Client: The target is the gas vesicle protein GvpG from Burkholderia.

Target sequence: MFILDNLLAAPIKGMFWIFEEIAQAAEEETIADIEMTKAALIDLYRELESGQIDEAAFEAREQALLDHLDSLETS

Starting minibinder: PSEEEEIEEALEELLRLMGFLYRKFPKGEEGVRRALILIDNFANKVVEDVDDPEEARRAKRRTAIAVILKAAEEYGFSDEFKRSLLRAVQ

A model of the two together, with the target as the first chain:
């Protein structure tokens, strides 16, 4: 069935290009989220050093940020 | 301030925070992870102008090793803590 082969080949190429572009954009957004989460962790360490946050609040916020970072790096 | 002065200020803050966290918290895997987050942030700033990805990766590793060795000497990191950091950046 040669007609079927020609029809599938052309649309598949177009869809593959679209998926590749979407995947690249999603990866760039994930990288930005990782960097923002690391920046938030560093700000949290500054707050702890300066005495702006107590250890219980620090522990809860750090764990949430580390969990978020883990989810971003495994996806 | 000049770019050199900004990097020097960032290095001073990095070392201060590394020493603070080392003294305050347990030195296990969590302590290593906190130090690596600080080191990564600084090293990324140092290599942000490097266009060649391979050159950037090598410069980042060299920067991280230098920071670890300086902090280890300044704050007296245990051999285990120092080796864990070095292993992670190589």
């Amino acid at each position: 069935m040669f007609i079927l082969d020609n029809l599938l080949a052309a649309p598949i190429k177009g869809m593959f290009w679209i998926f590749e572009e979407i995947a690249q954009a999603a990866e760039e957004e994930t990288i930005a989220d990782i960097e923002m989460t690391k920046a938030a962790l560093i700000d949290l360490y500054r707050e702890l050093e300066s005495g702006q946050i107590d250890e219980a609040a620090f522990e809860a916020r750090e764990q949430a940020l580390l969990d978020h970072l883990d989810s971003l790096e495994t996806s | 301030p000049s770019e050199e002065e900004e990097i020097e200020e960032a290095l001073e803050e990095l070392l201060r925070l590394m020493g603070f966290l080392y003294r305050k918290f347990p030195k296990g895997e969590e302590g290593v992870r906190r130090a690596l987050i600080l080191i990564d942030n600084f090293a990324n700033k140092v290599v942000e102008d490097v266009d060649d990805p391979e050159e950037a990766r090598r410069a980042k590793r060299r920067t991280a090793i230098a920071v670890i060795l300086k902090a280890a000497e300044e704050y007296g990191f245990s051999d285990e803590f120092k080796r864990s950091l070095l292993r992670a950046v190589q």

Consultant: The structures and binding outcomes discussed here are all computed predictions, not measurements.

Client: In short, what is the expected effect of the binder mutation I37M?

Consultant: It is expected to diminish binding greatly. In the starting design, I37 on helix 2 rests against the target's L41. With methionine there, the binder has no reliable placement on the target. A longer, more flexible chain may fill this spot less well than branched isoleucine, although both are hydrophobic. The starting sequence remains the working design.

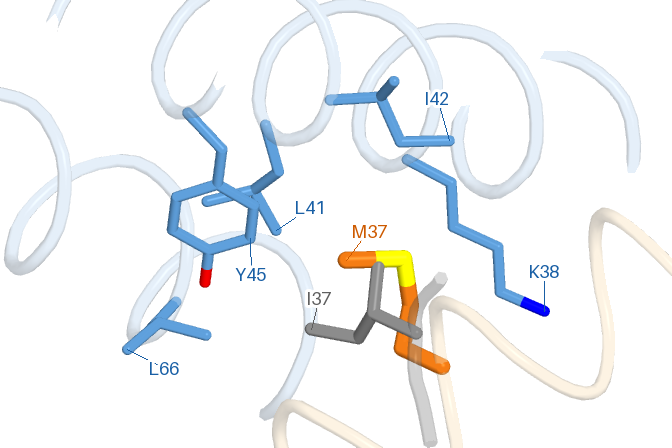
I37M, with the old side chain in gray, the new one in orange, and target residues K38, L41, I42, Y45 and L66 in blue. Dashes in these pictures mark polar contacts in a single prediction; the text follows the consensus of the predictions, so the two can differ.

Client: How would you tag the L11E design: better, worse or a tie?

Consultant: Better, by a wide predicted margin, so it becomes the working design. Position 11 lies on helix 1, and neither leucine nor glutamate keeps a steady contact with the target. The binder settles into a shifted pose, which suggests an indirect effect, but the contacts do not explain the gain.

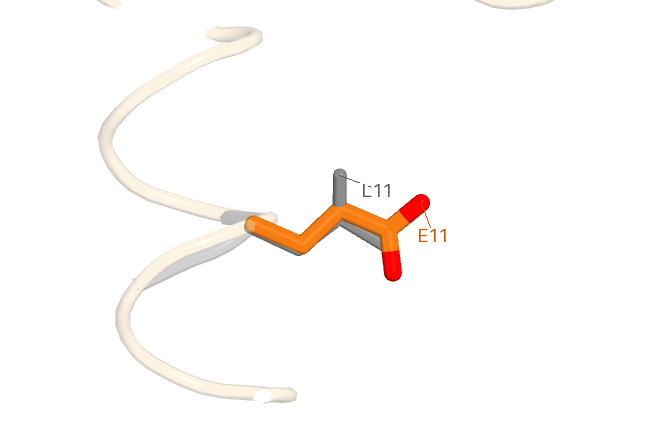
L11E, with the old binder laid onto the new pose and no target residue close enough to draw.

Client: Does R16S reduce binding to the target?

Consultant: Yes, it sharply reduces predicted binding, so R16 stays. This helix 1 arginine lies against the target's E49 and forms a salt bridge with it. Serine manages a hydrogen bond to E49 but lacks the charge and reach. The binder's K24, F25 and R33 also lose packing contacts, so the salt bridge may help seat a wider stretch of the interface.

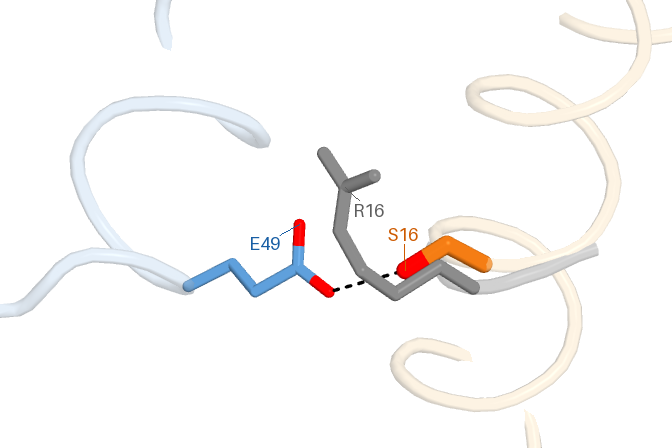
R16S beside the target's E49.

Client: Should I expect L21P to boost binding?

Consultant: No, expect a steep decline. L21 on helix 1 sits against the target's Y45, and the proline design finds no convincing bound arrangement. Proline lacks the backbone hydrogen that a helix uses for bonding, so it probably distorts helix 1 as well as removing a hydrophobic contact. L21 is kept.

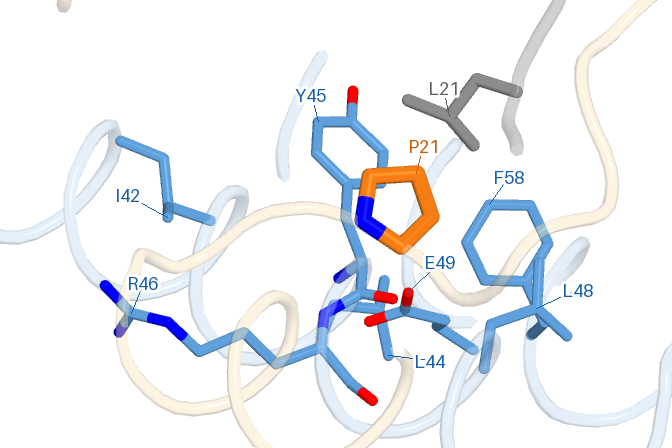
L21P laid onto the earlier design's pose, among target residues including Y45, L48 and F58.

Client: Suppose L17Y were introduced. What would happen to binding?

Consultant: It is predicted to weaken considerably, so the mutation is dropped. L17 on helix 1 lies against the target's R46 and E49. Tyrosine instead touches Y45 and E49 and hydrogen-bonds to the latter. The pose shifts, the binder's R16 and F20 lose their packing against target E49, and binder E13 comes close to that same negative charge. The large ring seems to push its neighbors out of register.

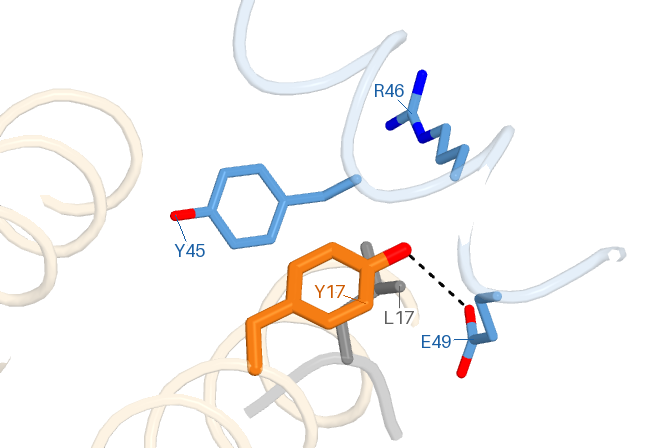
L17Y with target residues Y45, R46 and E49.

Client: Does the E13T design lose affinity for the target?

Consultant: Yes, much of the predicted affinity is lost. E13 on helix 1 leans on the target's R46 and pairs with its positive charge. Threonine is short and neutral, and no dependable complex emerges with it. Losing the salt bridge is a plausible cause, perhaps compounded by threonine's poorer fit in helices. The working design keeps E13.

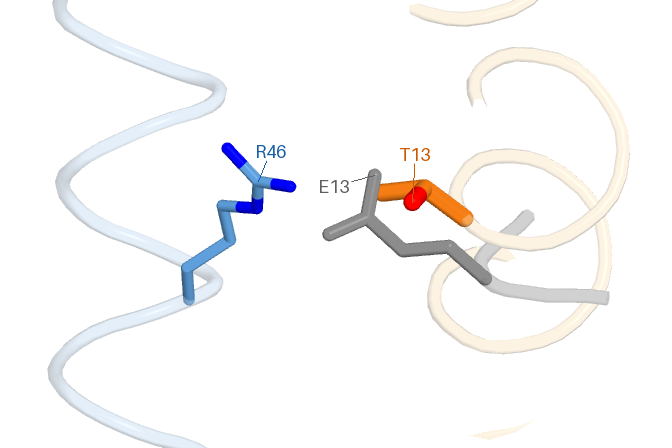
E13T beside the target's R46.

Client: Briefly, what effect should L38K have on binding?

Consultant: It is expected to diminish binding severely. The binder's L38, on helix 2, nestles against the target's I42 and Y45, whereas the lysine design cannot be placed with confidence. Burying a charge on this hydrophobic patch probably costs too much, and the target's own K38 nearby may add repulsion. Leucine stays.

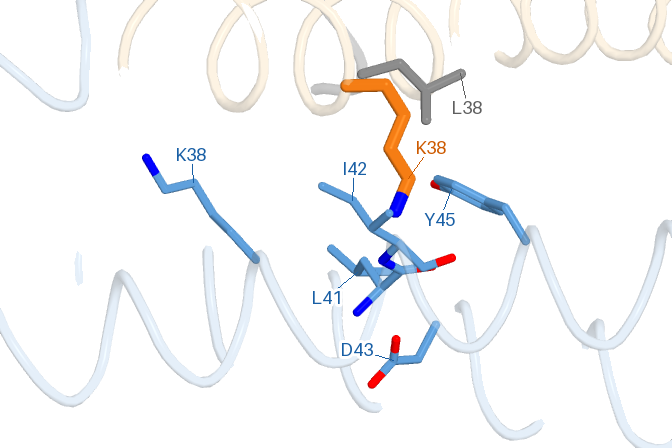
L38K laid onto the earlier design's pose, with target residues K38, L41, I42, D43 and Y45.

Client: Is the R87S design better, worse or a tie?

Consultant: Better, according to the prediction, and R87S joins L11E in the working design. Neither arginine nor serine at this helix 4 position holds a steady contact with the target in this comparison. Removing a bulky, charged side chain might ease the approach of the binder's tail, but the contacts offer no direct explanation.

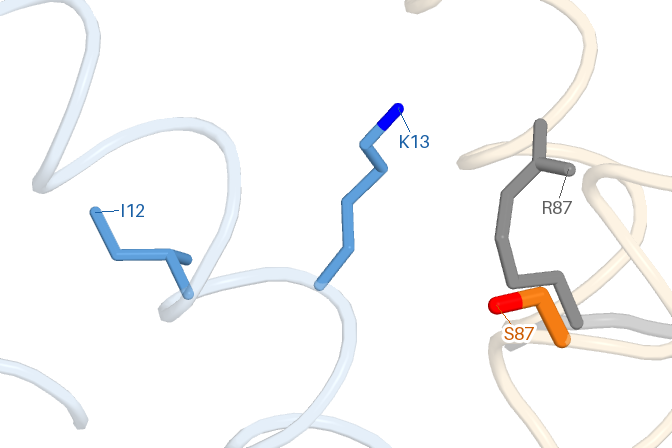
R87S with target residues I12 and K13.

Client: Does I37F reduce binding?

Consultant: Yes, modelled binding falls, so I37 stays. In the working design it touches the target's L41 and I42, and phenylalanine extends that to K38 and Y45. Other contacts appear too, but the binder's L21, K24 and F25 lose their packing against the target's Y45, L48 and F58, respectively. The ring seems to gain local contact at the expense of the helix 1 side. Together with I37M, this suggests that the site prefers isoleucine's compact shape.

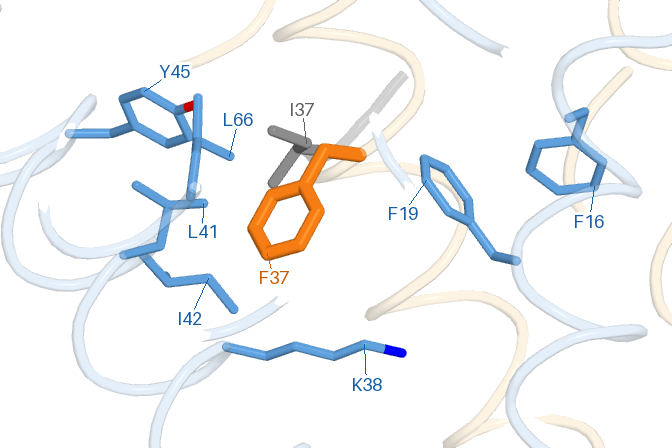
I37F among target residues including K38, L41, I42 and Y45.

Client: Should I expect a boost from R34M?

Consultant: No, expect a large decline. R34 on helix 2 does two jobs, lying against the target's Y45 and forming a salt bridge with its E62. Methionine could in principle supply the packing but not the charge, and this design has no trustworthy bound pose. The charge pair therefore looks important, and R34 is retained.

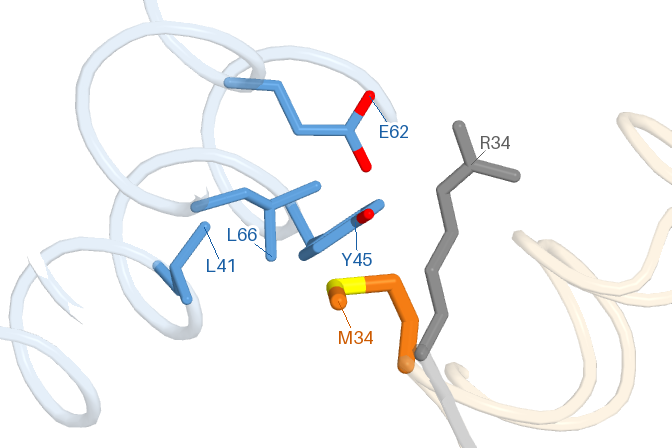
R34M with target residues L41, Y45, E62 and L66.

Client: If E30R were introduced, what would happen to binding?

Consultant: It is predicted to improve. E30 on helix 2 has no lasting contact with the target. Arginine forms a salt bridge with the target's E62, hydrogen-bonds to Q63 and rests against L66. It appears to suit this surface because its charged tip meets polar partners while its long stem can cover a hydrophobic one. The working design now carries L11E/E30R/R87S.

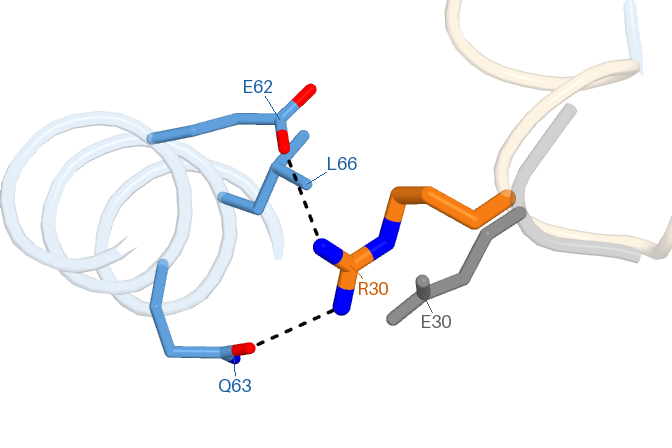
E30R with target residues E62, Q63 and L66.

Client: Does the K24R design lose affinity?

Consultant: No, predicted affinity is about preserved. K24, at the end of helix 1, touches the target's L48 and E55 and makes a salt bridge with E55. Arginine only grazes E55, while the binder's F25 and R34 pick up contacts with target E55 and F58, respectively. These changes may offset one another, or the lysine's contacts may matter little. With no clear gain, K24 stays.

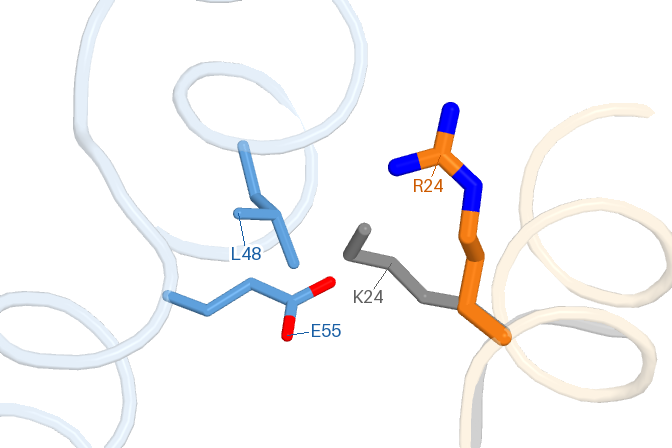
K24R beside the target's L48 and E55.

Client: What is the expected effect of S87A?

Consultant: It is expected to have essentially no effect. In the current working design, S87 makes a backbone-to-backbone hydrogen bond with G14 in a target loop, and alanine makes the same bond. That interaction does not use the serine hydroxyl, which probably explains why either small residue serves. Serine is kept.

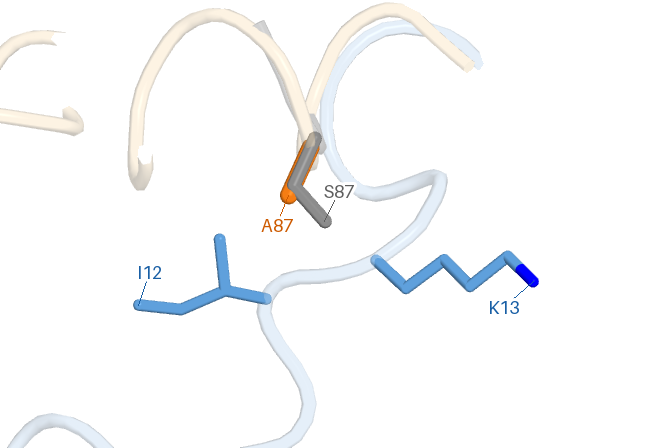
S87A with target residues I12 and K13.

Client: Which tag fits F20R: better, worse or tie?

Consultant: Worse, as modelled, so F20 remains. This helix 1 ring lies across the target's L48 and E49. Arginine touches both and adds a salt bridge to target E55, while binder K24 gains contacts with target F58 and E59. However, the binder's K24 and F25 come away from target L48, and R16 loses its packing against target E49. The new charge pairs apparently do not repay the disturbed hydrophobic cluster.

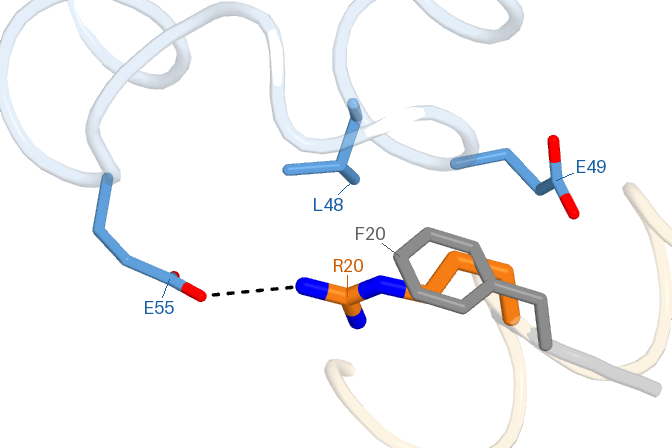
F20R with target residues L48, E49 and E55.

Client: Does E13F reduce binding to the target?

Consultant: Yes, it reduces computed binding, and E13 stays. Phenylalanine still lies against the target's R46 and also reaches I42, and binder L17 gains a contact with target Y45. The salt bridge to R46 is gone, though. Since threonine and phenylalanine both fall short, the negative charge seems to be what counts here.

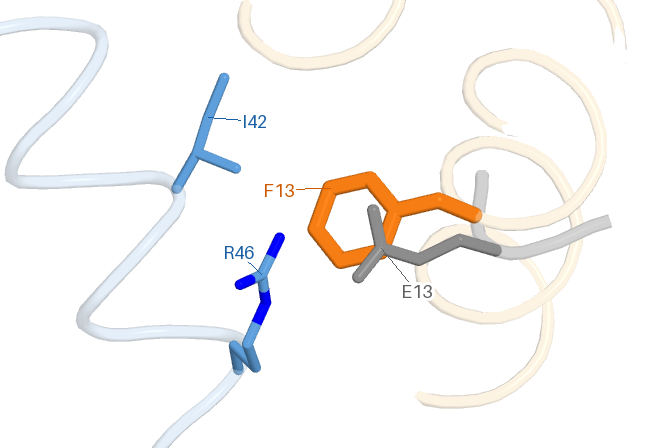
E13F beside the target's I42 and R46.

Client: Is K24Q likely to boost binding?

Consultant: No, expect no real change. Glutamine replaces lysine's packing and salt bridge with a hydrogen bond to the target's E55. Taken with K24R, this suggests that the position accepts various long polar side chains, and that this salt bridge is dispensable. The working design is unchanged.

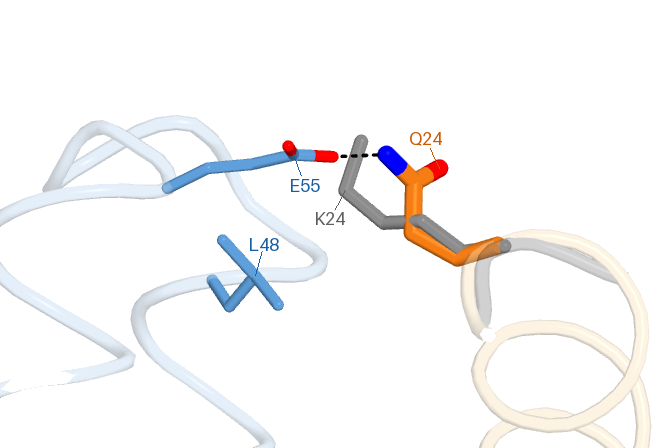
K24Q with target residues L48 and E55.

Client: Suppose the binder carried L17I. How would binding respond?

Consultant: The prediction shows little change at all, so L17 is kept. Isoleucine touches the target's R46 and E49 just as leucine does, and a new contact between binder V32 and target I12 brings no evident benefit. Unlike tyrosine, an aliphatic side chain of the same size seems to fit without displacing its neighbors.

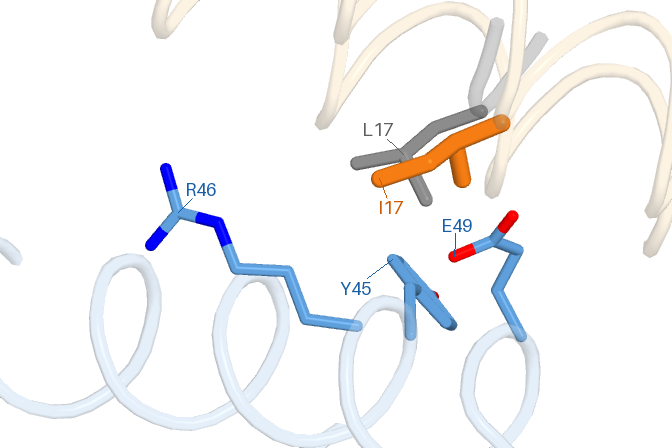
L17I with target residues Y45, R46 and E49.

Client: Does the A88I design lose affinity for the target?

Consultant: Yes, it loses predicted affinity, so A88 stays. This helix 4 alanine forms backbone-to-backbone hydrogen bonds with the target's G14, M15 and F16. Isoleucine trades them for packing against target L4, A9, I12, K13 and F16, plus a backbone hydrogen bond to W17. Binder K60 also loses its salt bridge with target E20, and binder A64 leaves target F16. The added bulk probably rearranges a region that fits better around a small residue.

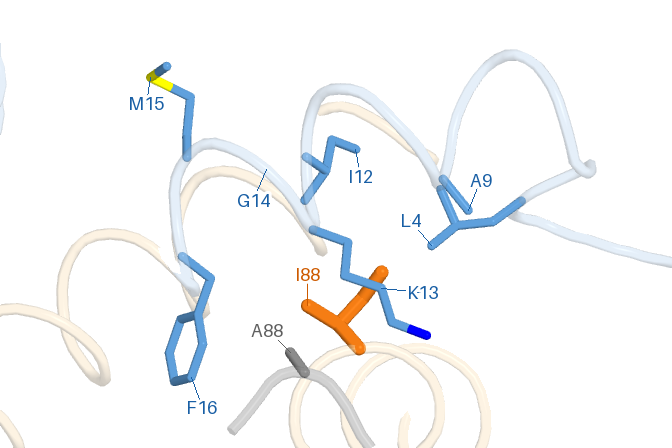
A88I among target residues including I12, K13, G14, M15 and F16.

Client: Which design is best overall?

Consultant: The L11E/E30R/R87S design. It is predicted to bind far better than the start, and its interface is modelled with confidence.

Final sequence: PSEEEEIEEAEEELLRLMGFLYRKFPKGERGVRRALILIDNFANKVVEDVDDPEEARRAKRRTAIAVILKAAEEYGFSDEFKRSLLSAVQ

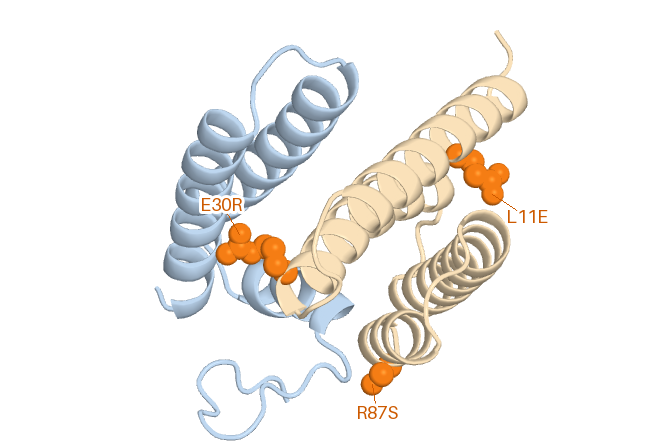
The whole final complex, with the target in pale blue, the binder in pale orange, and side chains that differ from the start as orange spheres.

Client: What does this target want from a binder?

Consultant: The predictions favor a closely fitted hydrophobic center bordered by complementary charges. At the center, the binder's F20, L21, F25, I37 and L38 cover the target's L41, I42, Y45, L48 and F58. Of the residues compared, binder position 37 prefers isoleucine, 38 leucine and 20 phenylalanine, while nearby 17 takes leucine or isoleucine.

Around that center, they favor an acidic residue at 13 facing target R46, arginine at 16 facing target E49, and arginines at 30 and 34 facing target E62. Binder position 24 is more forgiving, accepting lysine, arginine or glutamine.

A second patch, around the target's G14 to W17, meets binder side chains including L36, I39, K60 and A64, along with the backbone of the binder's tail. Small residues at 87 and 88 are favored there. Glutamate at binder position 11 is also strongly favored over leucine, though it has no steady target contact.

The predictions argue against proline within helix 1, positive charges at 20 or 38, aromatic rings at 17 or 37, extra bulk at 88, and removing the charges at 13, 16 or 34. They also discourage gaining contacts at one position by unseating those elsewhere.